Q: A tyrosine, following directly on an arginine, a lysine and a glutamate, marks one patch of our target, a DUF2591 domain-containing protein. The binder is an antibody Fv.

Target: MKTSELTGAALDWAVAKCEGYTGLHKIAGRMPHEPQLGIYPPRKEYGVMDLSELSYSTDWAQGGPIIEREGIELLCENIGVRWVAIPQKGPEWRGSTPLIAAMRCYVASKLGDEVEIPTELGGQA

Starting binder: VH: EVQLVESGGGLIQPGGSLRLSCVVSGFDFDEDAISWIRQAPGKGLEWVSVIIFGSIIYYADSVKGRFTISRDSSQNTLYLQMNSLRAEDTAVYYCARYDDDDDAWGQGTLVTVSS VL: DIQMTQSPSPLSASVGDRVTITCQASQDIGDWFNWYQQKPGKAPKLLIHDATTLQAGVPSRFSGSGSGTDFTFTISSLQPEDIATYYCQQGFRWPFTFGGGTKVEIK

The predicted pose of the binder on its target:
């Protein structure tokens, strides 16, 4: 899948992969009938995490530290419509929100313009 | 130097509310996981809640819906808002940061729920 | 939730004895498993992480073994300062859970 098209869980998973998370797998949900996707954190102190709790592209508390650490610049091209993320090196990236633009920018800097997405998240088999 | 200091414990009637505080120092609050762990008098340890990276939150089933973890990063303080308190919530409450190199626990604050 | 079943509880032993505490997880947790020591009136202290790895400053008489569902904690030669309650803990999935504890006493 093209990095410029990543959104939702696929984008958040790609960001998590860049953050050192590994091993996407099925786990029992908190309710017996609600299976969930688990992911191994880069540090065991955090435990195995539900993928649904990783919201880099929609939660400023999760995505903001990445923007600051990576020095990503943000520009609003159209209010409420389109944002541009500009990395320290390389091409600019776009998204419908600042976090989406920034997280695409970060993923591209680590994984390039195309990312293999697990079939569980809408990737091709 | 990592330090965690709990406060806000006390005596409360069933159905009441308390807010516990945990003031942290010596590490980046938003880059770590901080837990509330409780111990009833003479009993074992029970994990109550955790906040990871300042935003990812889990609760034990026994407190879900009644307790709320929150933070104020400008004051390096973690809170546990405890509502609808029950006798079985009586415990010493610790805040703790697990670390493979140097785990850190506060001294604990006693919450007693009694009529 | 993952249940941690710890035994024995309690345990009495003489100074110099080998002490063994076991813990069983209700599901496979790999090595996402820790041992804590708690002395009376004190907060718990992490002794062993990842089932087998001693924290810095922990005496070599302490050891841990196991993986999956069955875990063992050993004190090779019990010392008077080892009087405490020992807890196992799974760090695999939230909520993290502790065993019921093993109070170790000198007889």
């Amino acid at each position: 899948m093209k990095t410029s098209e990543l959104t939702g869980a696929a984008l958040d998973w790609a960001v998590a992969k860049c953050e050192g998370y590994t091993g996407l797998h099925k786990i029992a949900g908190r309710m017996p009938h609600e299976p969930q996707l688990g992911i191994y954190p880069p540090r065991k102190e955090y435990g195995v995490m539900d993928l649904s709790e990783l919201s880099y592209s929609t939660d400023w508390a999760q995505g903001g530290p990445i923007i600051e650490r990576e020095g990503i610049e943000l520009l609003c091209e159209n209010i409420g419509v389109r944002w541009v993320a500009i990395p320290q090196k390389g091409p600019e990236w776009r998204g419908s929100t600042p976090l989406i633009a920034a997280m695409r920018c970060y993923v591209a800097s680590k994984l390039g313009d195309e990312v293999e997405i697990p079939t569980e998240l809408g990737g091709q088999a | 130097e990592v330090q965690l200091v709990e406060s806000g414990g006390g005596l409360i009637q069933p159905g009441g509310s308390l807010r516990l505080s945990c003031v942290v120092s010596g590490f980046d609050f938003d880059e770590d996981a901080i837990s509330w762990i409780r111990q009833a008098p003479g009993k074992g340890l029970e994990w109550v809640s955790v906040i990871i990276f300042g935003s990812i939150i889990y609760y034990a089933d026994s407190v879900k819906g009644r307790f709320t973890i929150s933070r104020d990063s400008s004051q390096n303080t973690l809170y546990l808002q405890m509502n609808s308190l029950r006798a079985e919530d009586t415990a010493v409450y610790y805040c703790a940061r697990y670390d493979d190199d140097d785990d850190a626990w506060g001294q604990g604050t006693l919450v007693t729920v009694s009529s | 939730d993952i249940q941690m079943t710890q035994s024995p509880s309690p345990l009495s032993a003489s100074v110099g004895d080998r002490v063994t505490i076991t813990c069983q997880a209700s599901q496979d947790i790999g090595d996402w498993f820790n041992w804590y020591q708690q002395k009376p009136g004190k907060a718990p202290k992490l002794l062993i992480h990842d089932a087998t790895t001693l924290q810095a400053g922990v005496p070599s008489r302490f050891s841990g073994s196991g993986s999956g569902t069955d875990f063992t904690f050993t004190i090779s030669s019990l010392q008077p300062e080892d009087i405490a309650t020992y807890y196992c803990q799974q760090g695999f999935r939230w909520p993290f859970t502790f065993g019921g504890g093993t109070k170790v006493e000198i007889k």

What kind of evidence do we have?

A: Every structure and binding effect here is predicted rather than measured. HC and LC mark the binder's heavy and light chains, each numbered sequentially. Each variant is compared with the baseline, the best design so far.

Q: What happens with HC I56S in CDR-H2 together with HC D100K in CDR-H3?

A: The starting design has no reliable pose, so neither old residue has known partners. The variant ranks worse and is dropped. Its placement is also uncertain, leaving no contacts to explain why.

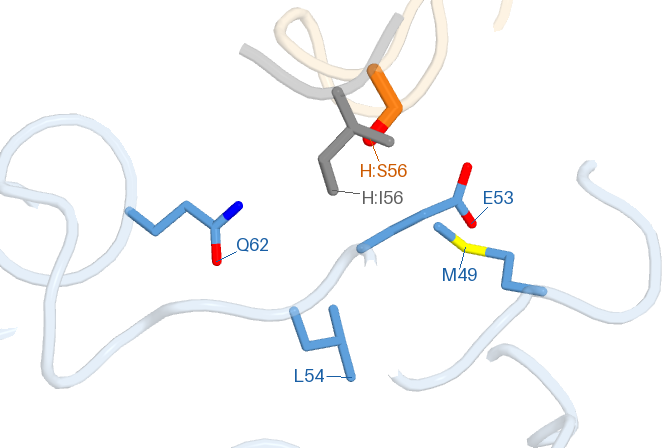
HC I56S near target Met49, Glu53, Leu54 and Gln62, with the old side chain gray, the new one orange and target residues blue. Dashes in these pictures mark polar contacts in a single prediction; only those that persist from model to model count as bonds in the text.

Q: And HC D99G in CDR-H3 with LC F96K in CDR-L3?

A: Again, the old contacts are unknown. The pair is predicted to destabilize the complex. It gives up an acid and an aromatic ring, but with no dependable pose, neither loss can be blamed.

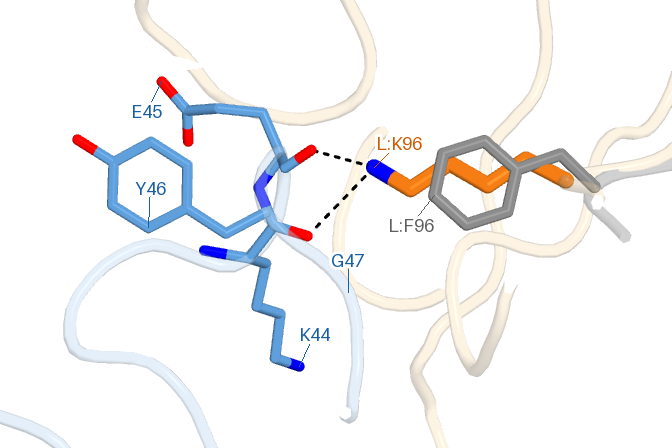
LC F96K beside target Lys44, Glu45, Tyr46 and Gly47.

Q: How does HC S55R fare alone?

A: This CDR-H2 serine has no assignable contacts either. Arginine ranks worse, and the binder still lacks a settled position, so the cause is unclear. The starting design remains the baseline.

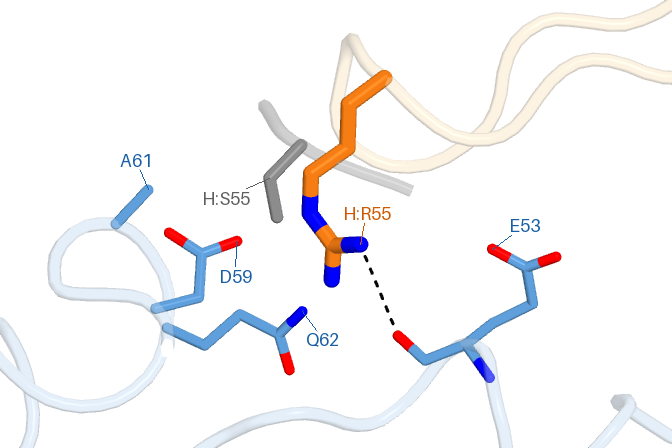
HC S55R near target Glu53, Asp59, Ala61 and Gln62.

Q: What about HC G54F in CDR-H2 with LC W94N in CDR-L3?

A: Neither old residue can be placed against the target. This variant ranks better and becomes the baseline, now with a credible pose. LC Asn94 hydrogen-bonds to the backbone of target Tyr46, and through its own backbone to target Arg30. HC Phe54 makes no consistent contact. A compact polar residue may suit this spot better than tryptophan, though the edits arrive together and neither earns sole credit.

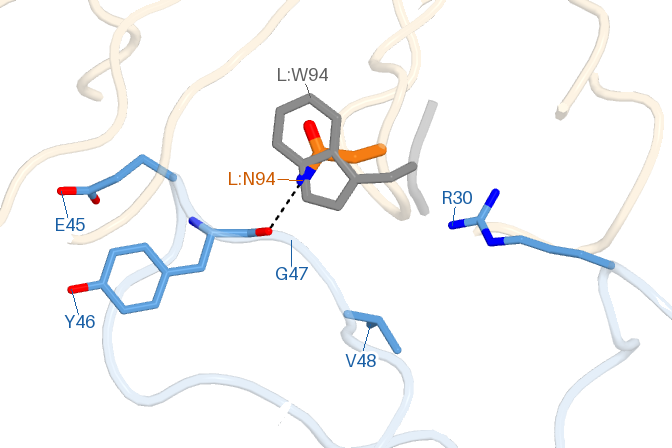
LC W94N with target Arg30, Glu45, Tyr46, Gly47 and Val48.

Q: What does LC G91S do?

A: The CDR-L3 glycine only grazes target Gly47. Serine ranks about the same, so glycine stays. The new residue merely brushes target Lys44 and Gly47, probably too lightly to matter.

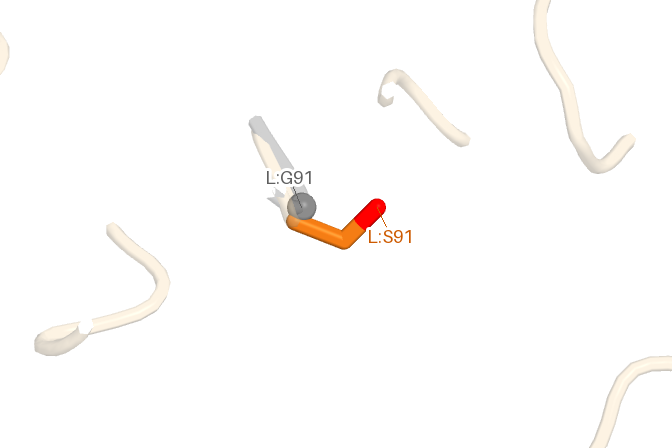
LC G91S, with no target residue near enough to be drawn.

Q: And HC Y58D?

A: This CDR-H2 tyrosine lies against target Glu53 and hydrogen-bonds to it. The edit is predicted to destabilize the complex and is discarded. Aspartate forms a salt bridge with target Arg30, but also puts negative charge beside target Glu53. CDR-L3 loses contacts too, including the bond from LC Asn94 to target Tyr46. The salt bridge apparently cannot repay what the tyrosine supplied.

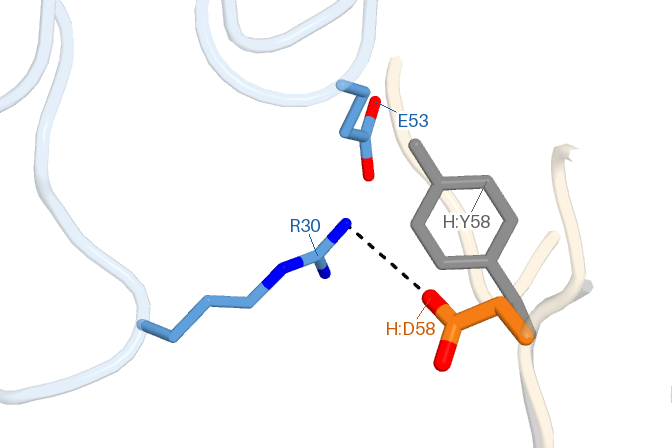
HC Y58D with target Arg30 and Glu53.

Q: How about LC Q27K in CDR-L1?

A: The glutamine has no lasting contact with the target. The ranking is essentially unchanged, and the baseline stands. Lysine finds no steady partner either, so this position probably lies outside the working interface.

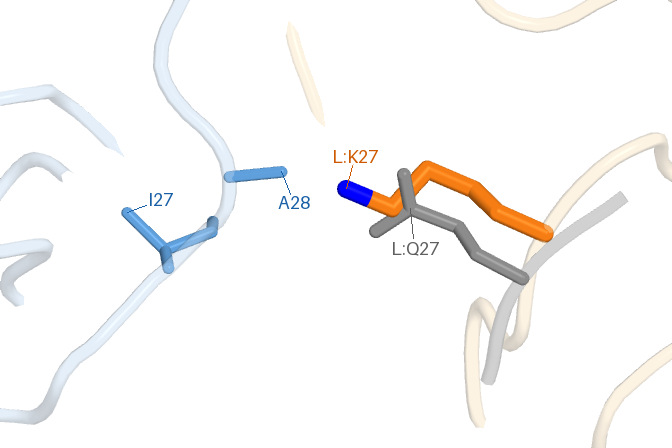
LC Q27K with target Ile27 and Ala28.

Q: What comes of HC S55F?

A: In the baseline, the serine skims target Asp59, Ala61 and Gln62. Phenylalanine ranks worse and is set aside. It does rest on target Ala61, and HC Ala33 gains contact with target Tyr46, so the contacts don't explain the decline. Since arginine also ranks worse here, a small residue may simply fit better.

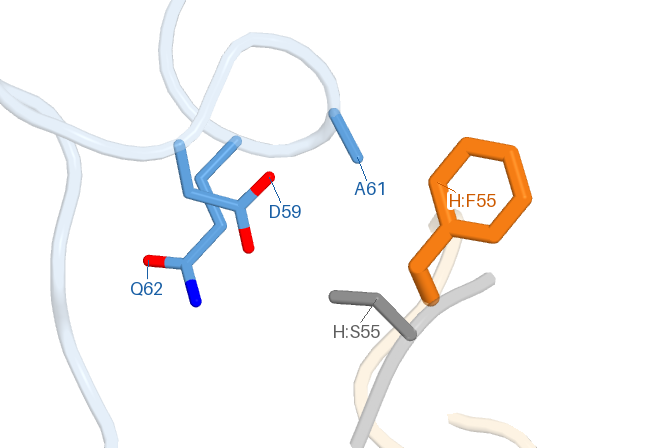
HC S55F beside target Asp59, Ala61 and Gln62.

Q: And LC N94L?

A: The asparagine bonds to target Arg30 through its backbone and to the backbone of target Tyr46 through its side chain. Leucine is predicted to destabilize the complex, so asparagine stays. The backbone bond survives, but a hydrocarbon side chain cannot make the other, which likely accounts for some of the cost. HC Glu31 also loses its backbone bond to target Arg43.

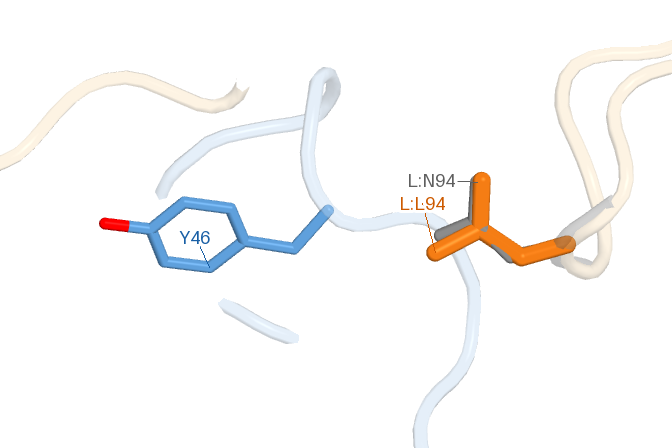
LC N94L next to target Tyr46.

Q: What does HC D100R do?

A: The aspartate holds no steady contact with the target. This variant ranks better and is the new baseline. Arginine lies along target Lys44 and Glu45, forming both a salt bridge and a backbone hydrogen bond with the glutamate. HC Asp99 also gains a salt bridge to target Arg43. Reaching the acid seems to outweigh having a like charge, target Lys44, nearby. The earlier lysine here came with another edit and no reliable pose, so it is no fair comparison.

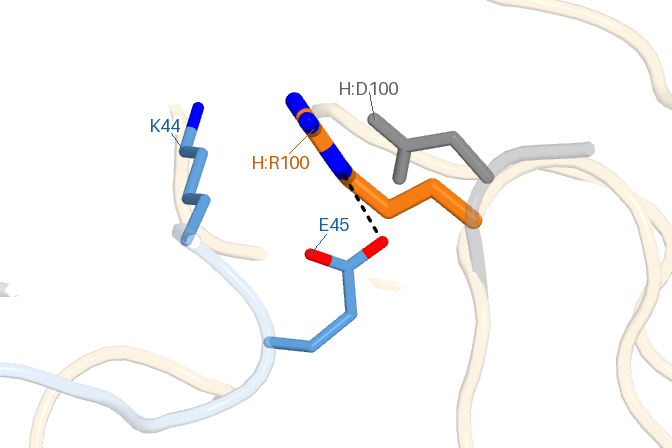
HC D100R with target Lys44 and Glu45.

Q: What about HC Y58R together with LC R93P?

A: The tyrosine has its packing and hydrogen bond with target Glu53. LC Arg93, in CDR-L3, rests on target Ile27, bonds to the backbone of target Ala28 and forms a salt bridge with target Asp50, despite target Arg30 being close. The variant ranks far worse and is dropped. No trustworthy pose remains. Removing two well-connected side chains is the likely cause, though their shares cannot be separated.

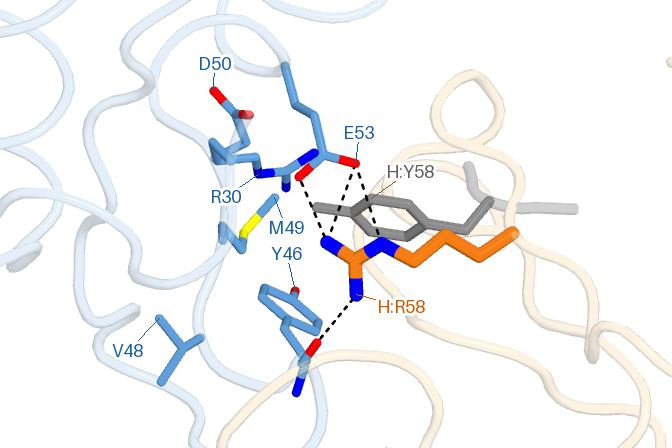
HC Y58R among target Arg30, Tyr46, Met49, Asp50 and Glu53.

Q: And HC Y58L with LC F92E?

A: The tyrosine again starts against target Glu53, while LC Phe92 in CDR-L3 covers target Val48, their backbones hydrogen-bonded. This pair is predicted to destabilize the complex greatly, and the baseline holds. The pose again becomes uncertain. Leucine cannot offer the tyrosine's hydrogen bond, and glutamate is a poor partner for valine, so either edit could be responsible.

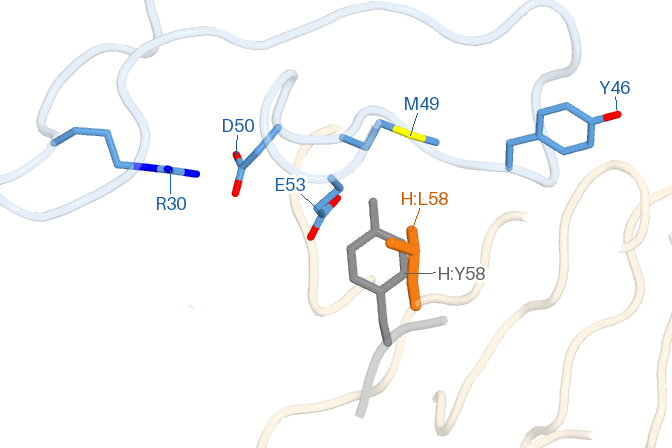
HC Y58L among target Arg30, Tyr46, Met49, Asp50 and Glu53.

Q: What happens with HC F53I?

A: This CDR-H2 phenylalanine makes only glancing contact with target Glu19 and Tyr46. Isoleucine is predicted to stabilize the complex greatly and is carried forward. It packs against target Tyr46, while neighboring HC Phe54 leaves target Pro65 for Leu54 and Tyr56. HC Ala33 now meets target Glu45, although HC Ile56 and LC Trp32 each give up some packing. The smaller, branched side chain probably lets the loop seat more snugly.

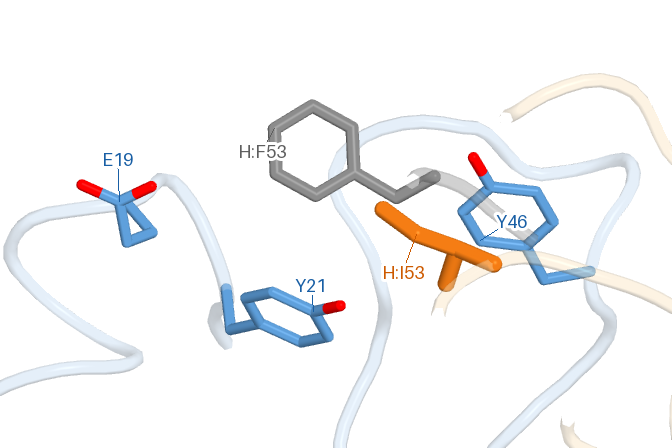
HC F53I with target Glu19, Tyr21 and Tyr46.

Q: How do HC Y98R and LC F92G fare together?

A: HC Tyr98, in CDR-H3, leans on target Glu45, and LC Phe92 has its packing and backbone bond with target Val48. The variant ranks worse and is not kept. Glycine retains the backbone bond but loses the packing. The new arginine still touches target Glu45, yet HC Arg100 loses its salt bridge there. Both losses could contribute.

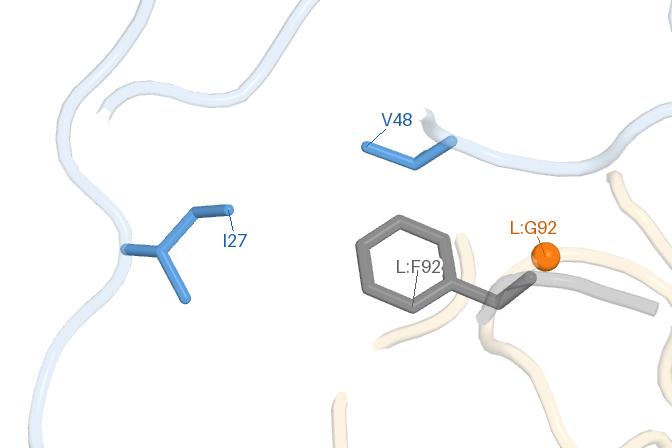
LC F92G with target Ile27 and Val48.

Q: What about HC Y58F, which removes just a hydroxyl?

A: The tyrosine now lies against both target Arg30 and Glu53, hydrogen-bonding to the latter. Phenylalanine ranks far worse, so tyrosine stays. The ring still meets target Glu53, but the hydrogen bond and the contact with target Arg30 are gone. HC Phe54 also leaves target Leu54 and Tyr56, while HC Ile56 gains packing elsewhere. The hydroxyl likely helps position the whole loop, consistent with every variant that replaces this tyrosine ranking worse.

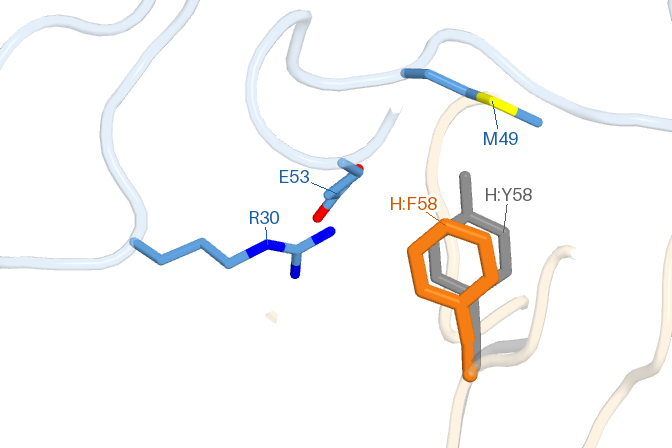
HC Y58F with target Arg30, Met49 and Glu53, the old binder overlaid on the new pose.

Q: And LC F96W?

A: The phenylalanine sits on target Gly47. Tryptophan leaves the ranking about level and is not adopted. It rests on target Glu45 and Tyr46 instead, apparently an even trade between aromatic rings.

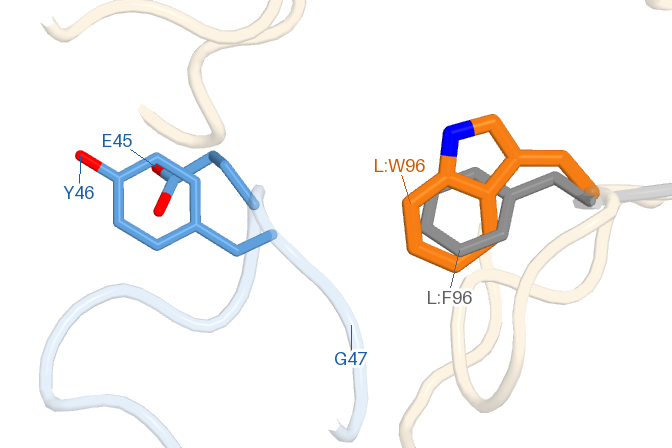
LC F96W beside target Glu45, Tyr46 and Gly47.

Q: What does HC Y98K do?

A: The tyrosine presses against target Glu45. Lysine is predicted to destabilize the complex and is rejected. It keeps that contact, but HC Arg100 loses its salt bridge, just as in the variant with arginine at HC position 98. Another positive charge here may disturb the existing pairing, whereas the neutral ring accommodates it.

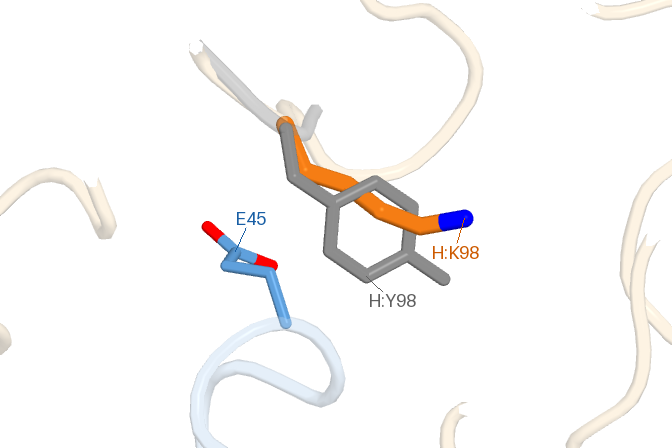
HC Y98K against target Glu45.

Q: Which design is best overall?

A: The one carrying HC F53I, HC G54F, HC D100R and LC W94N. It ranks far better than the start and has a confident predicted interface, though whether it really binds is unknown.

Final binder: VH: EVQLVESGGGLIQPGGSLRLSCVVSGFDFDEDAISWIRQAPGKGLEWVSVIIIFSIIYYADSVKGRFTISRDSSQNTLYLQMNSLRAEDTAVYYCARYDRDDDAWGQGTLVTVSS VL: DIQMTQSPSPLSASVGDRVTITCQASQDIGDWFNWYQQKPGKAPKLLIHDATTLQAGVPSRFSGSGSGTDFTFTISSLQPEDIATYYCQQGFRNPFTFGGGTKVEIK

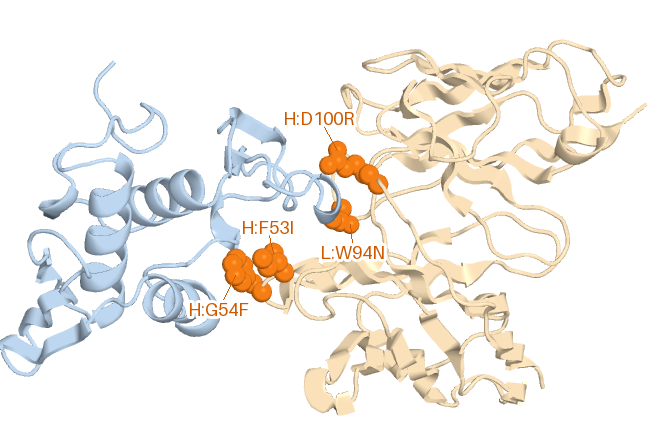
The whole final complex, with the target pale blue, the binder pale orange and side chains that differ from the start as orange spheres.

Q: So what does this target want from a binder?

A: The predictions favor a binder built around the target stretch from Arg43 to Met49. Its charges take opposite partners: HC Asp32 and Asp99 for target Arg43, LC Asp31 and Asp50 for target Lys44, and HC Arg100 for target Glu45, with neutral, aromatic HC Tyr98 alongside. Target Tyr46 suits branched hydrophobic residues at HC positions 52 and 53, plus a small hydrogen-bond donor, LC Asn94, for its backbone.

Nearby, the predictions strongly favor tyrosine at HC position 58, with its hydroxyl bonded to target Glu53. HC Phe54 covers target Leu54 and Tyr56, LC Phe92 covers target Val48, and LC Arg93 pairs with target Asp50, though none of those three is tested alone. LC positions 27, 91 and 96 tolerate the replacements tried.

The predictions argue against replacing HC Tyr58, even with phenylalanine, and against bulk at HC position 55, phenylalanine at HC position 53, positive charge at HC position 98 and leucine at LC position 94.